The starting design is a 73-residue minibinder against a DUF6870 domain-containing protein from Eubacteriales. It lays its first strand alongside a target strand, with its helices packed on the neighboring surface.

Target: MKMTNENHIRIDGETLAAELGYDNLLEMRMELSRMSNMRPGELKPEDLTELTEIEVDETLTEEQQVLSLLRQTRNPYYYRYEGMIVTISDNGRKQLEHFLSECLFGE

Starting binder: MSAAERFLRDVREAFPNGEYEVRRRLPSGSVEPLYPPGPVPEELLAEGSRSAAMKALMRAIRIAKRATREAAQ

Predicted structure:
Amino acid sequence: MKMTNENHIRIDGETLAAELGYDNLLEMRMELSRMSNMRPGELKPEDLTELTEIEVDETLTEEQQVLSLLRQTRNPYYYRYEGMIVTISDNGRKQLEHFLSECLFGE
Amino acid sequence: MSAAERFLRDVREAFPNGEYEVRRRLPSGSVEPLYPPGPVPEELLAEGSRSAAMKALMRAIRIAKRATREAAQ
Repeated sequence: MKMTNENHIRIDGETLAAELGYDNLLEMRMELSRMSNMRPGELKPEDLTELTEIEVDETLTEEQQVLSLLRQTRNPYYYRYEGMIVTISDNGRKQLEHFLSECLFGE
Repeated sequence: MSAAERFLRDVREAFPNGEYEVRRRLPSGSVEPLYPPGPVPEELLAEGSRSAAMKALMRAIRIAKRATREAAQ
């Protein structure tokens, strides 16, 4: 009677979208894409999460870390620290976007 | 040394290939790079680690928290 669902631990994107205030998964995906493509000159410091406010739990799986990041940040690609804008480089941003796509959208 | 200076020093050491960028918004609205000081060649950005972007972010967060803590001492 054992189920084989042990390997199907996945992020439920529709539930996450609702939790984060999006109407649906498509809307969340569109907003994440928009944020990923923002130029540094378009950023407003008040829209950025202070880097030290993000809690890090190294015991989480990579999927759980994605959830934790999305819950704690306003923009998961750009951050603020001591008046500075801290961002993932172009290559790193592509890597994060790919990782998020795998975790949230199955891509 | 200020928290910002500690952070920038440690990010330079931790991310020698420019996996993270630190920038400053000027009063003009322009954004000036503080690290790396110029564009990073794409072949260096492709340097092969299996480091996920999440691991790099977690490291940057730890560096920021340490810099803040040490500046407060």

Binder residues 19–23 pair backbone to backbone with target I85, T87 and S89. On the first helix, F7 rests against target L51, Y81 and V86, while the second helix presents M54, L57, M58 and I61 to a largely hydrophobic face. All structures and outcomes here come from computational prediction, so actual binding may differ. Each candidate is compared with the parent sequence, meaning the best design up to that point.

R23→Y is predicted to stabilize the complex. This strand position keeps its backbone hydrogen bond to target I85 and its packing on P40, and binder V31 now reaches target G41. A flat aromatic ring probably suits the proline surface better than a flexible, charged arginine. Y23 enters the parent sequence.

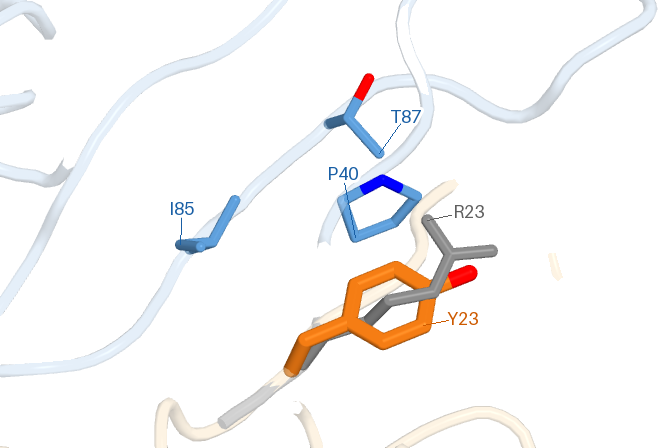
R23→Y beside target P40, I85 and T87, with the old side chain in gray, the new one in orange and target residues in blue. The close-ups each come from a single predicted structure, whose polar contacts are dashed; some don't hold up in repeat predictions, and the text doesn't count them.

With R25→M/M58→L, the modelled interaction is essentially unchanged. M25 gives up arginine's hydrogen bond to the target L43 backbone, but adds packing on I85 and a backbone bond to G83. L58 touches target V56 and Q65, just as methionine does. Neither mutation is kept.

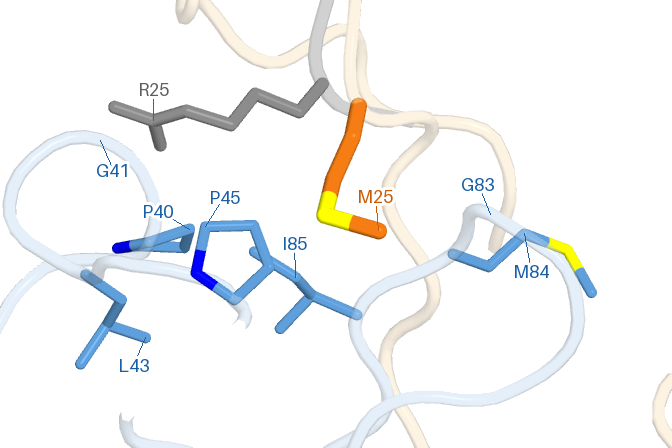
R25→M among target P40, G41, L43, P45 and G83–I85.

A3→M brings no predicted gain or loss. The longer side chain on the first helix reaches target Y81 as well as E82, apparently to little benefit, so alanine stays.

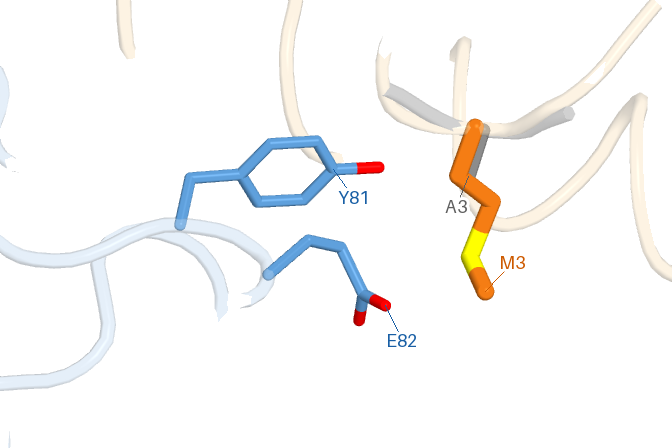
A3→M next to target Y81 and E82.

T68→D leaves the modelled interface about as good as before. Near the end of the second helix, aspartate still hydrogen bonds to target Y81, but loses threonine's backbone bond to it and puts negative charge near E82. A salt bridge also appears between binder E21 and target R93. The parent sequence keeps T68.

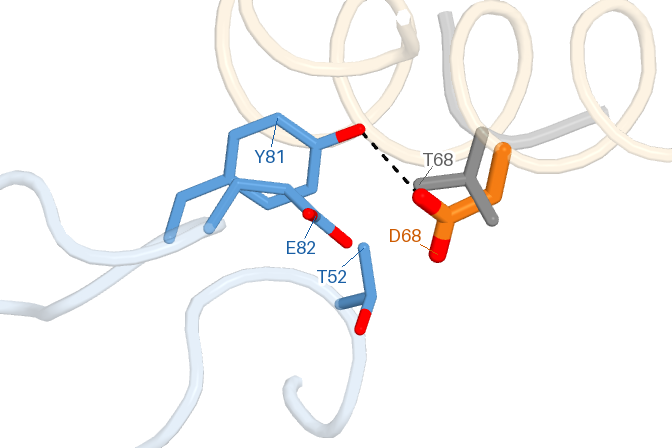
T68→D with target T52, Y81 and E82.

A3→I/V31→H is predicted to destabilize the complex. I3 adds contact with target Y81. On the second strand, H31 trades packing on target G41 for packing on I85 and a hydrogen bond to the P40 backbone. These new contacts don't explain the loss, which could come from either mutation, and both are dropped.

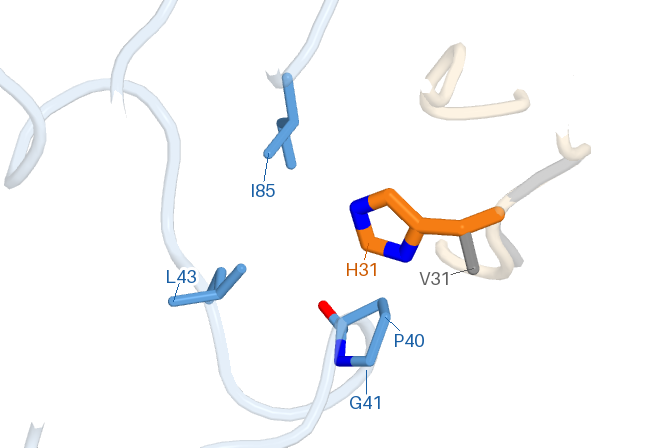
V31→H near target P40, G41, L43 and I85.

For A3→V alone, the modelled interaction gets weaker. Valine touches target Y81 and E82, as methionine and isoleucine do, so the difference may lie within the binder. Valine and isoleucine branch at the β-carbon and fit helices less comfortably than alanine or methionine, which would account for the pattern here. A3 remains.

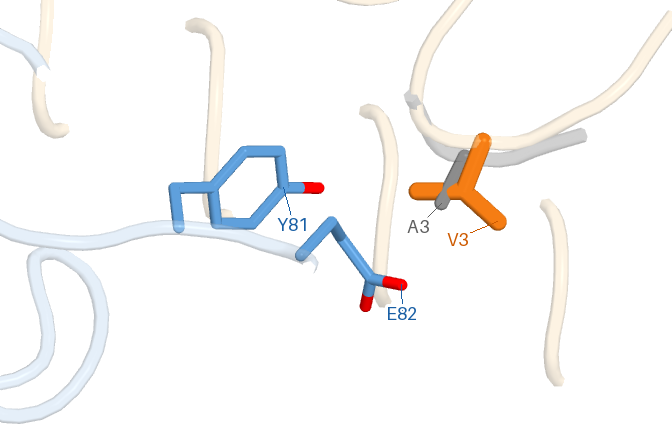
A3→V beside target Y81 and E82.

The modelled interface deteriorates with V22→F/A67→G. On the pairing strand, F22 packs against target V86 instead of M84, and binder A4 loses M84 too. Position 67 only grazes target Y81 either way. The large ring may disturb the fit around M84, or glycine may loosen the second helix. The pair is set aside.

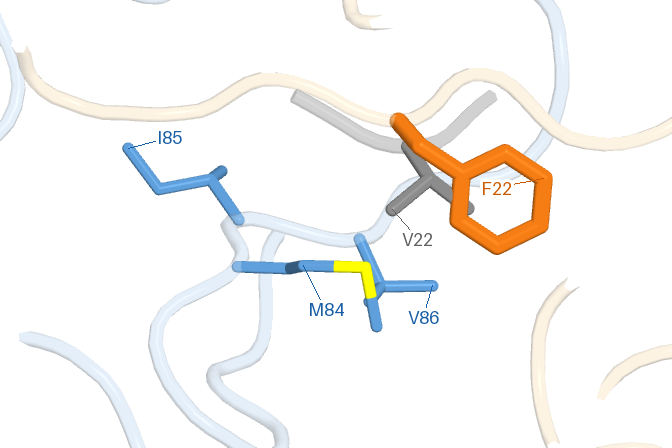
V22→F against target M84, I85 and V86.

E21→D/I61→M gives a predicted loss. D21 keeps the backbone bond to target T87, but no longer packs on S89 and sits near the like charge of D90. M61 meets the same target residues as isoleucine: L51, I54 and V56. Repulsion is a plausible cause, though a poorer methionine fit can't be excluded. Neither goes forward.

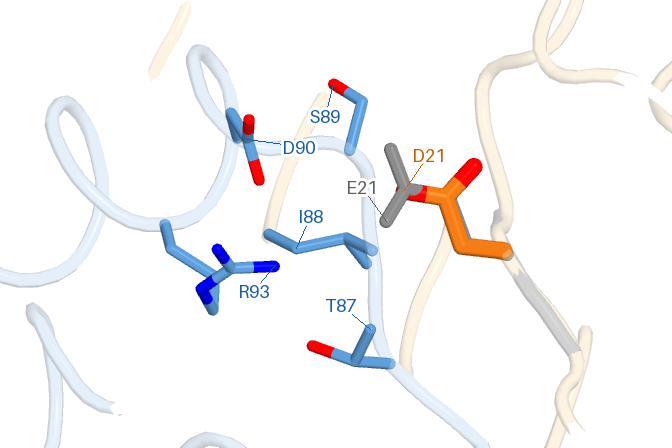
E21→D with target T87–D90 and R93.

M54→T makes no real difference to the prediction. Methionine on the second helix packs against target Q65 in the parent sequence, whereas threonine only brushes Q65, V66, L96 and F99. A long side chain seems dispensable here, but with nothing gained, M54 stays.

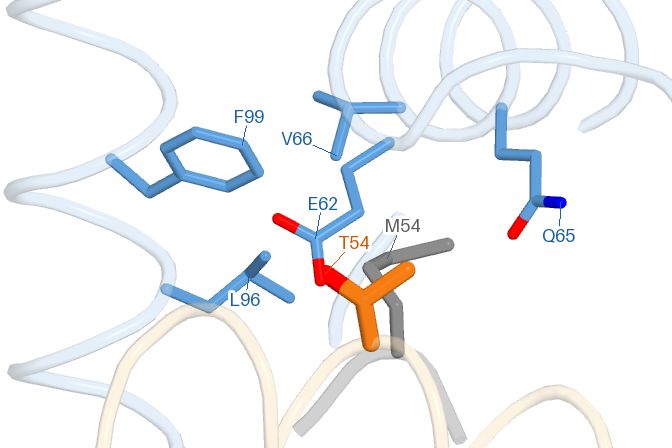
M54→T facing target E62, Q65, V66, L96 and F99.

V31→Q/T68→S weakens the modelled interaction and is discarded. Q31 retains target P40 but loses G41, while S68 preserves threonine's hydrogen bonds to Y81. That points tentatively to position 31, where a compact nonpolar side chain may suit the proline–glycine patch, although neither polar replacement has been tested alone.

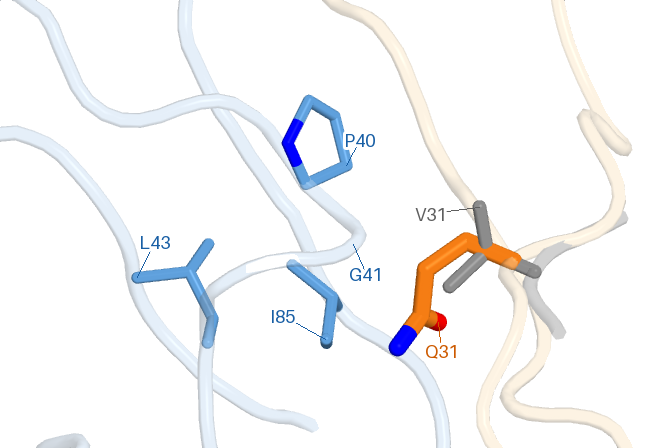
V31→Q near target P40, G41, L43 and I85.

R50→N is neutral in the prediction. On the second helix, it exchanges a salt bridge with target E102 for a hydrogen bond to E62, while still packing on F99. Farther along, binder I61 loses target V56 and binder K65 loses its bond to the I54 backbone. The changes seem to balance, and R50 is retained.

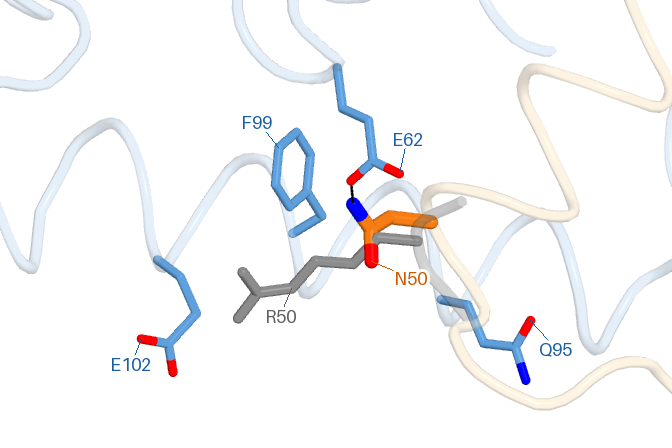
R50→N among target E62, Q95, F99 and E102.

With R25→I/A53→V, the modelled interface improves. I25 loses the bond to target L43 but packs on P45, G83, M84 and I85, and its backbone bonds to G83, extending the strand pairing. On the second helix, V53 adds light contact with target Q95 and L96. M25 makes the same backbone bond in a neutral candidate, so isoleucine's broader packing and strand preference may matter, or V53 may supply the gain. Both join the parent sequence.

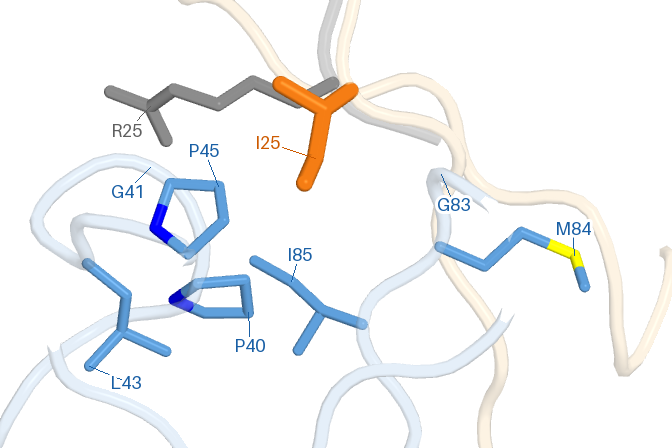
R25→I among target P40, G41, L43, P45 and G83–I85.

Y23→W/L45→E neither strengthens nor weakens the modelled interaction appreciably. Tryptophan keeps tyrosine's contacts with target P40 and I85, consistent with either ring serving here. In the binder's loop, E45 packs on target N91 in place of a backbone hydrogen bond to it. The parent sequence stands.

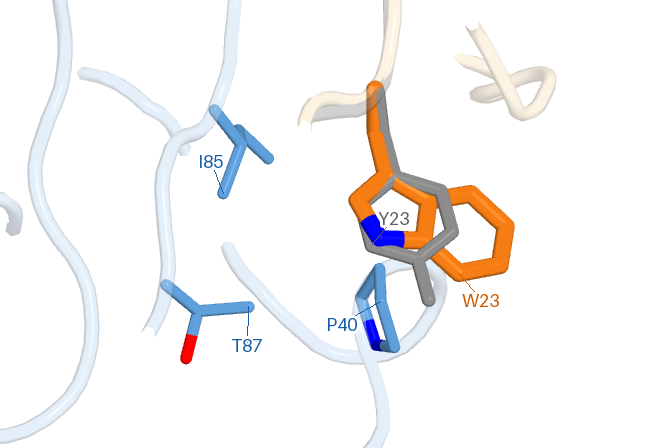
Y23→W beside target P40, I85 and T87.

G48→R yields a predicted tie. This loop glycine has no consistent target contact, while arginine hydrogen bonds to target S89 and, through its backbone, to Q95. Such bonds may barely repay the cost of displacing water and ordering a long side chain. G48 stays.

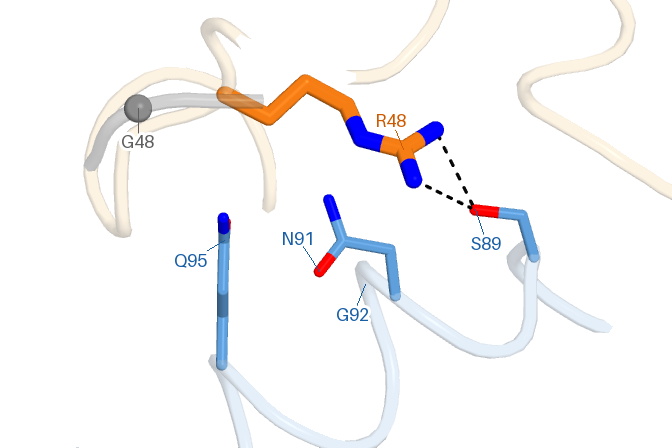
G48→R with target S89, N91, G92 and Q95.

A4→H/Y23→L is predicted to destabilize the complex severely. H4 still touches target M84, and L23 keeps P40 and I85. Elsewhere, binder I25 loses its backbone bond to target G83, binder E21 its salt bridge to R93, and binder M54 its contact with V66. Histidine may crowd M84, or leucine may be a poor substitute for a ring, shifting the paired strand in either case. Both are rejected.

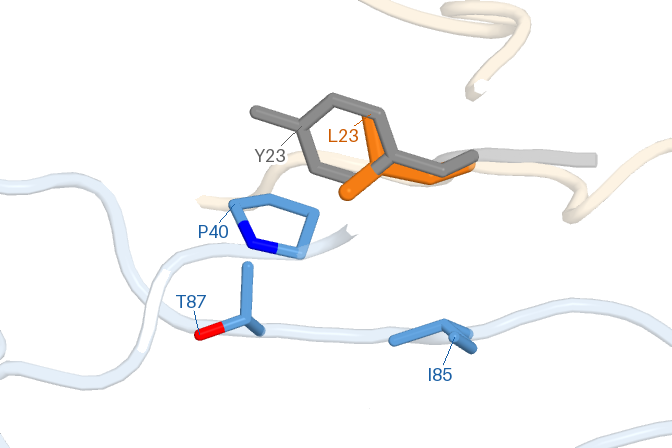
Y23→L beside target P40, I85 and T87.

K55→R/A60→N produces a predicted gain. Both lie on the second helix, where position 55 has no lasting target contact before or after. N60 lightly touches target V86 in addition to L51, and binder M54 picks up target F99. These small changes don't clearly explain the result or separate the mutations, and both are carried forward.

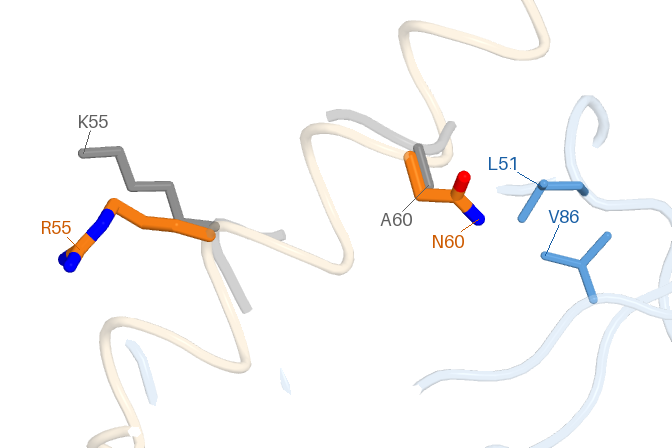
A60→N and K55→R, with target L51 and V86.

Under V53→A/L57→A, the modelled interaction gets weaker. V53 packs on target I88 and Q95 in the parent sequence, whereas alanine merely skims I88 and G92. A57 loses leucine's packing on target Y79 and L96, and binder M54 loses F99. Trimming both side chains probably leaves this hydrophobic surface underfilled, so V53 and L57 remain.

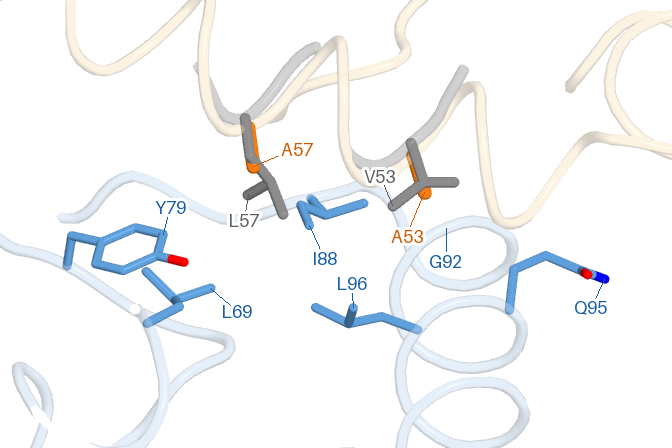
V53→A and L57→A opposite target L69, Y79, I88, G92, Q95 and L96.

The best design overall carries R23→Y/R25→I/A53→V/K55→R/A60→N. It is predicted to form a much more stable complex than the starting design, with a confidently modelled interface.

Final binder: MSAAERFLRDVREAFPNGEYEVYRILPSGSVEPLYPPGPVPEELLAEGSRSAVMRALMRNIRIAKRATREAAQ

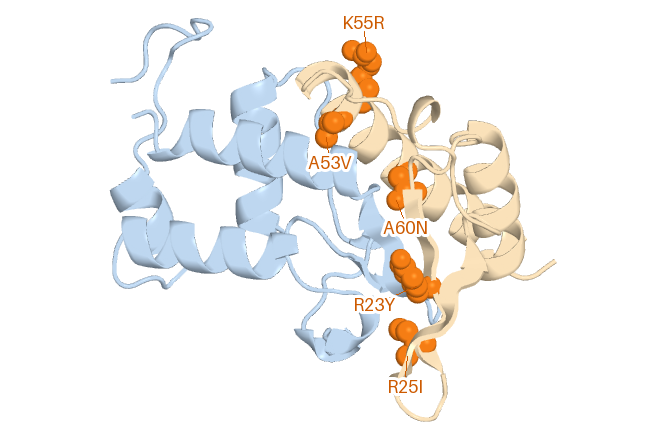
The final complex, with the target in pale blue, the binder in pale orange and side chains that differ from the start as orange spheres.

For this target, the predictions favor a binder strand paired along target G83–S89. The best-supported choice is an aromatic residue at binder position 23, over target P40. The favored strand also has isoleucine at 25, valine at 22 and glutamate at 21, although the E21 salt bridge to target R93 turns up in weaker candidates too and is no guide by itself.

On the helices, the predictions favor hydrophobic bulk at binder 53 and 57, taken together, against target Y79, I88 and L96. Binder F7 and I61 cover the patch around target L51, and a hydrogen-bonding side chain at 68 meets target Y81. R55 and N60 are favored as a pair for unclear reasons, while binder positions 48, 50 and 54 tolerate the replacements tried.

The clearest thing to avoid is β-branching at binder position 3, and above all the combination of H4 with L23. Polar residues at 31, F22 with G67, and D21 with M61 are also disfavored, on evidence from paired mutations only. Extra hydrogen bonds at the rim bring no predicted gain on their own.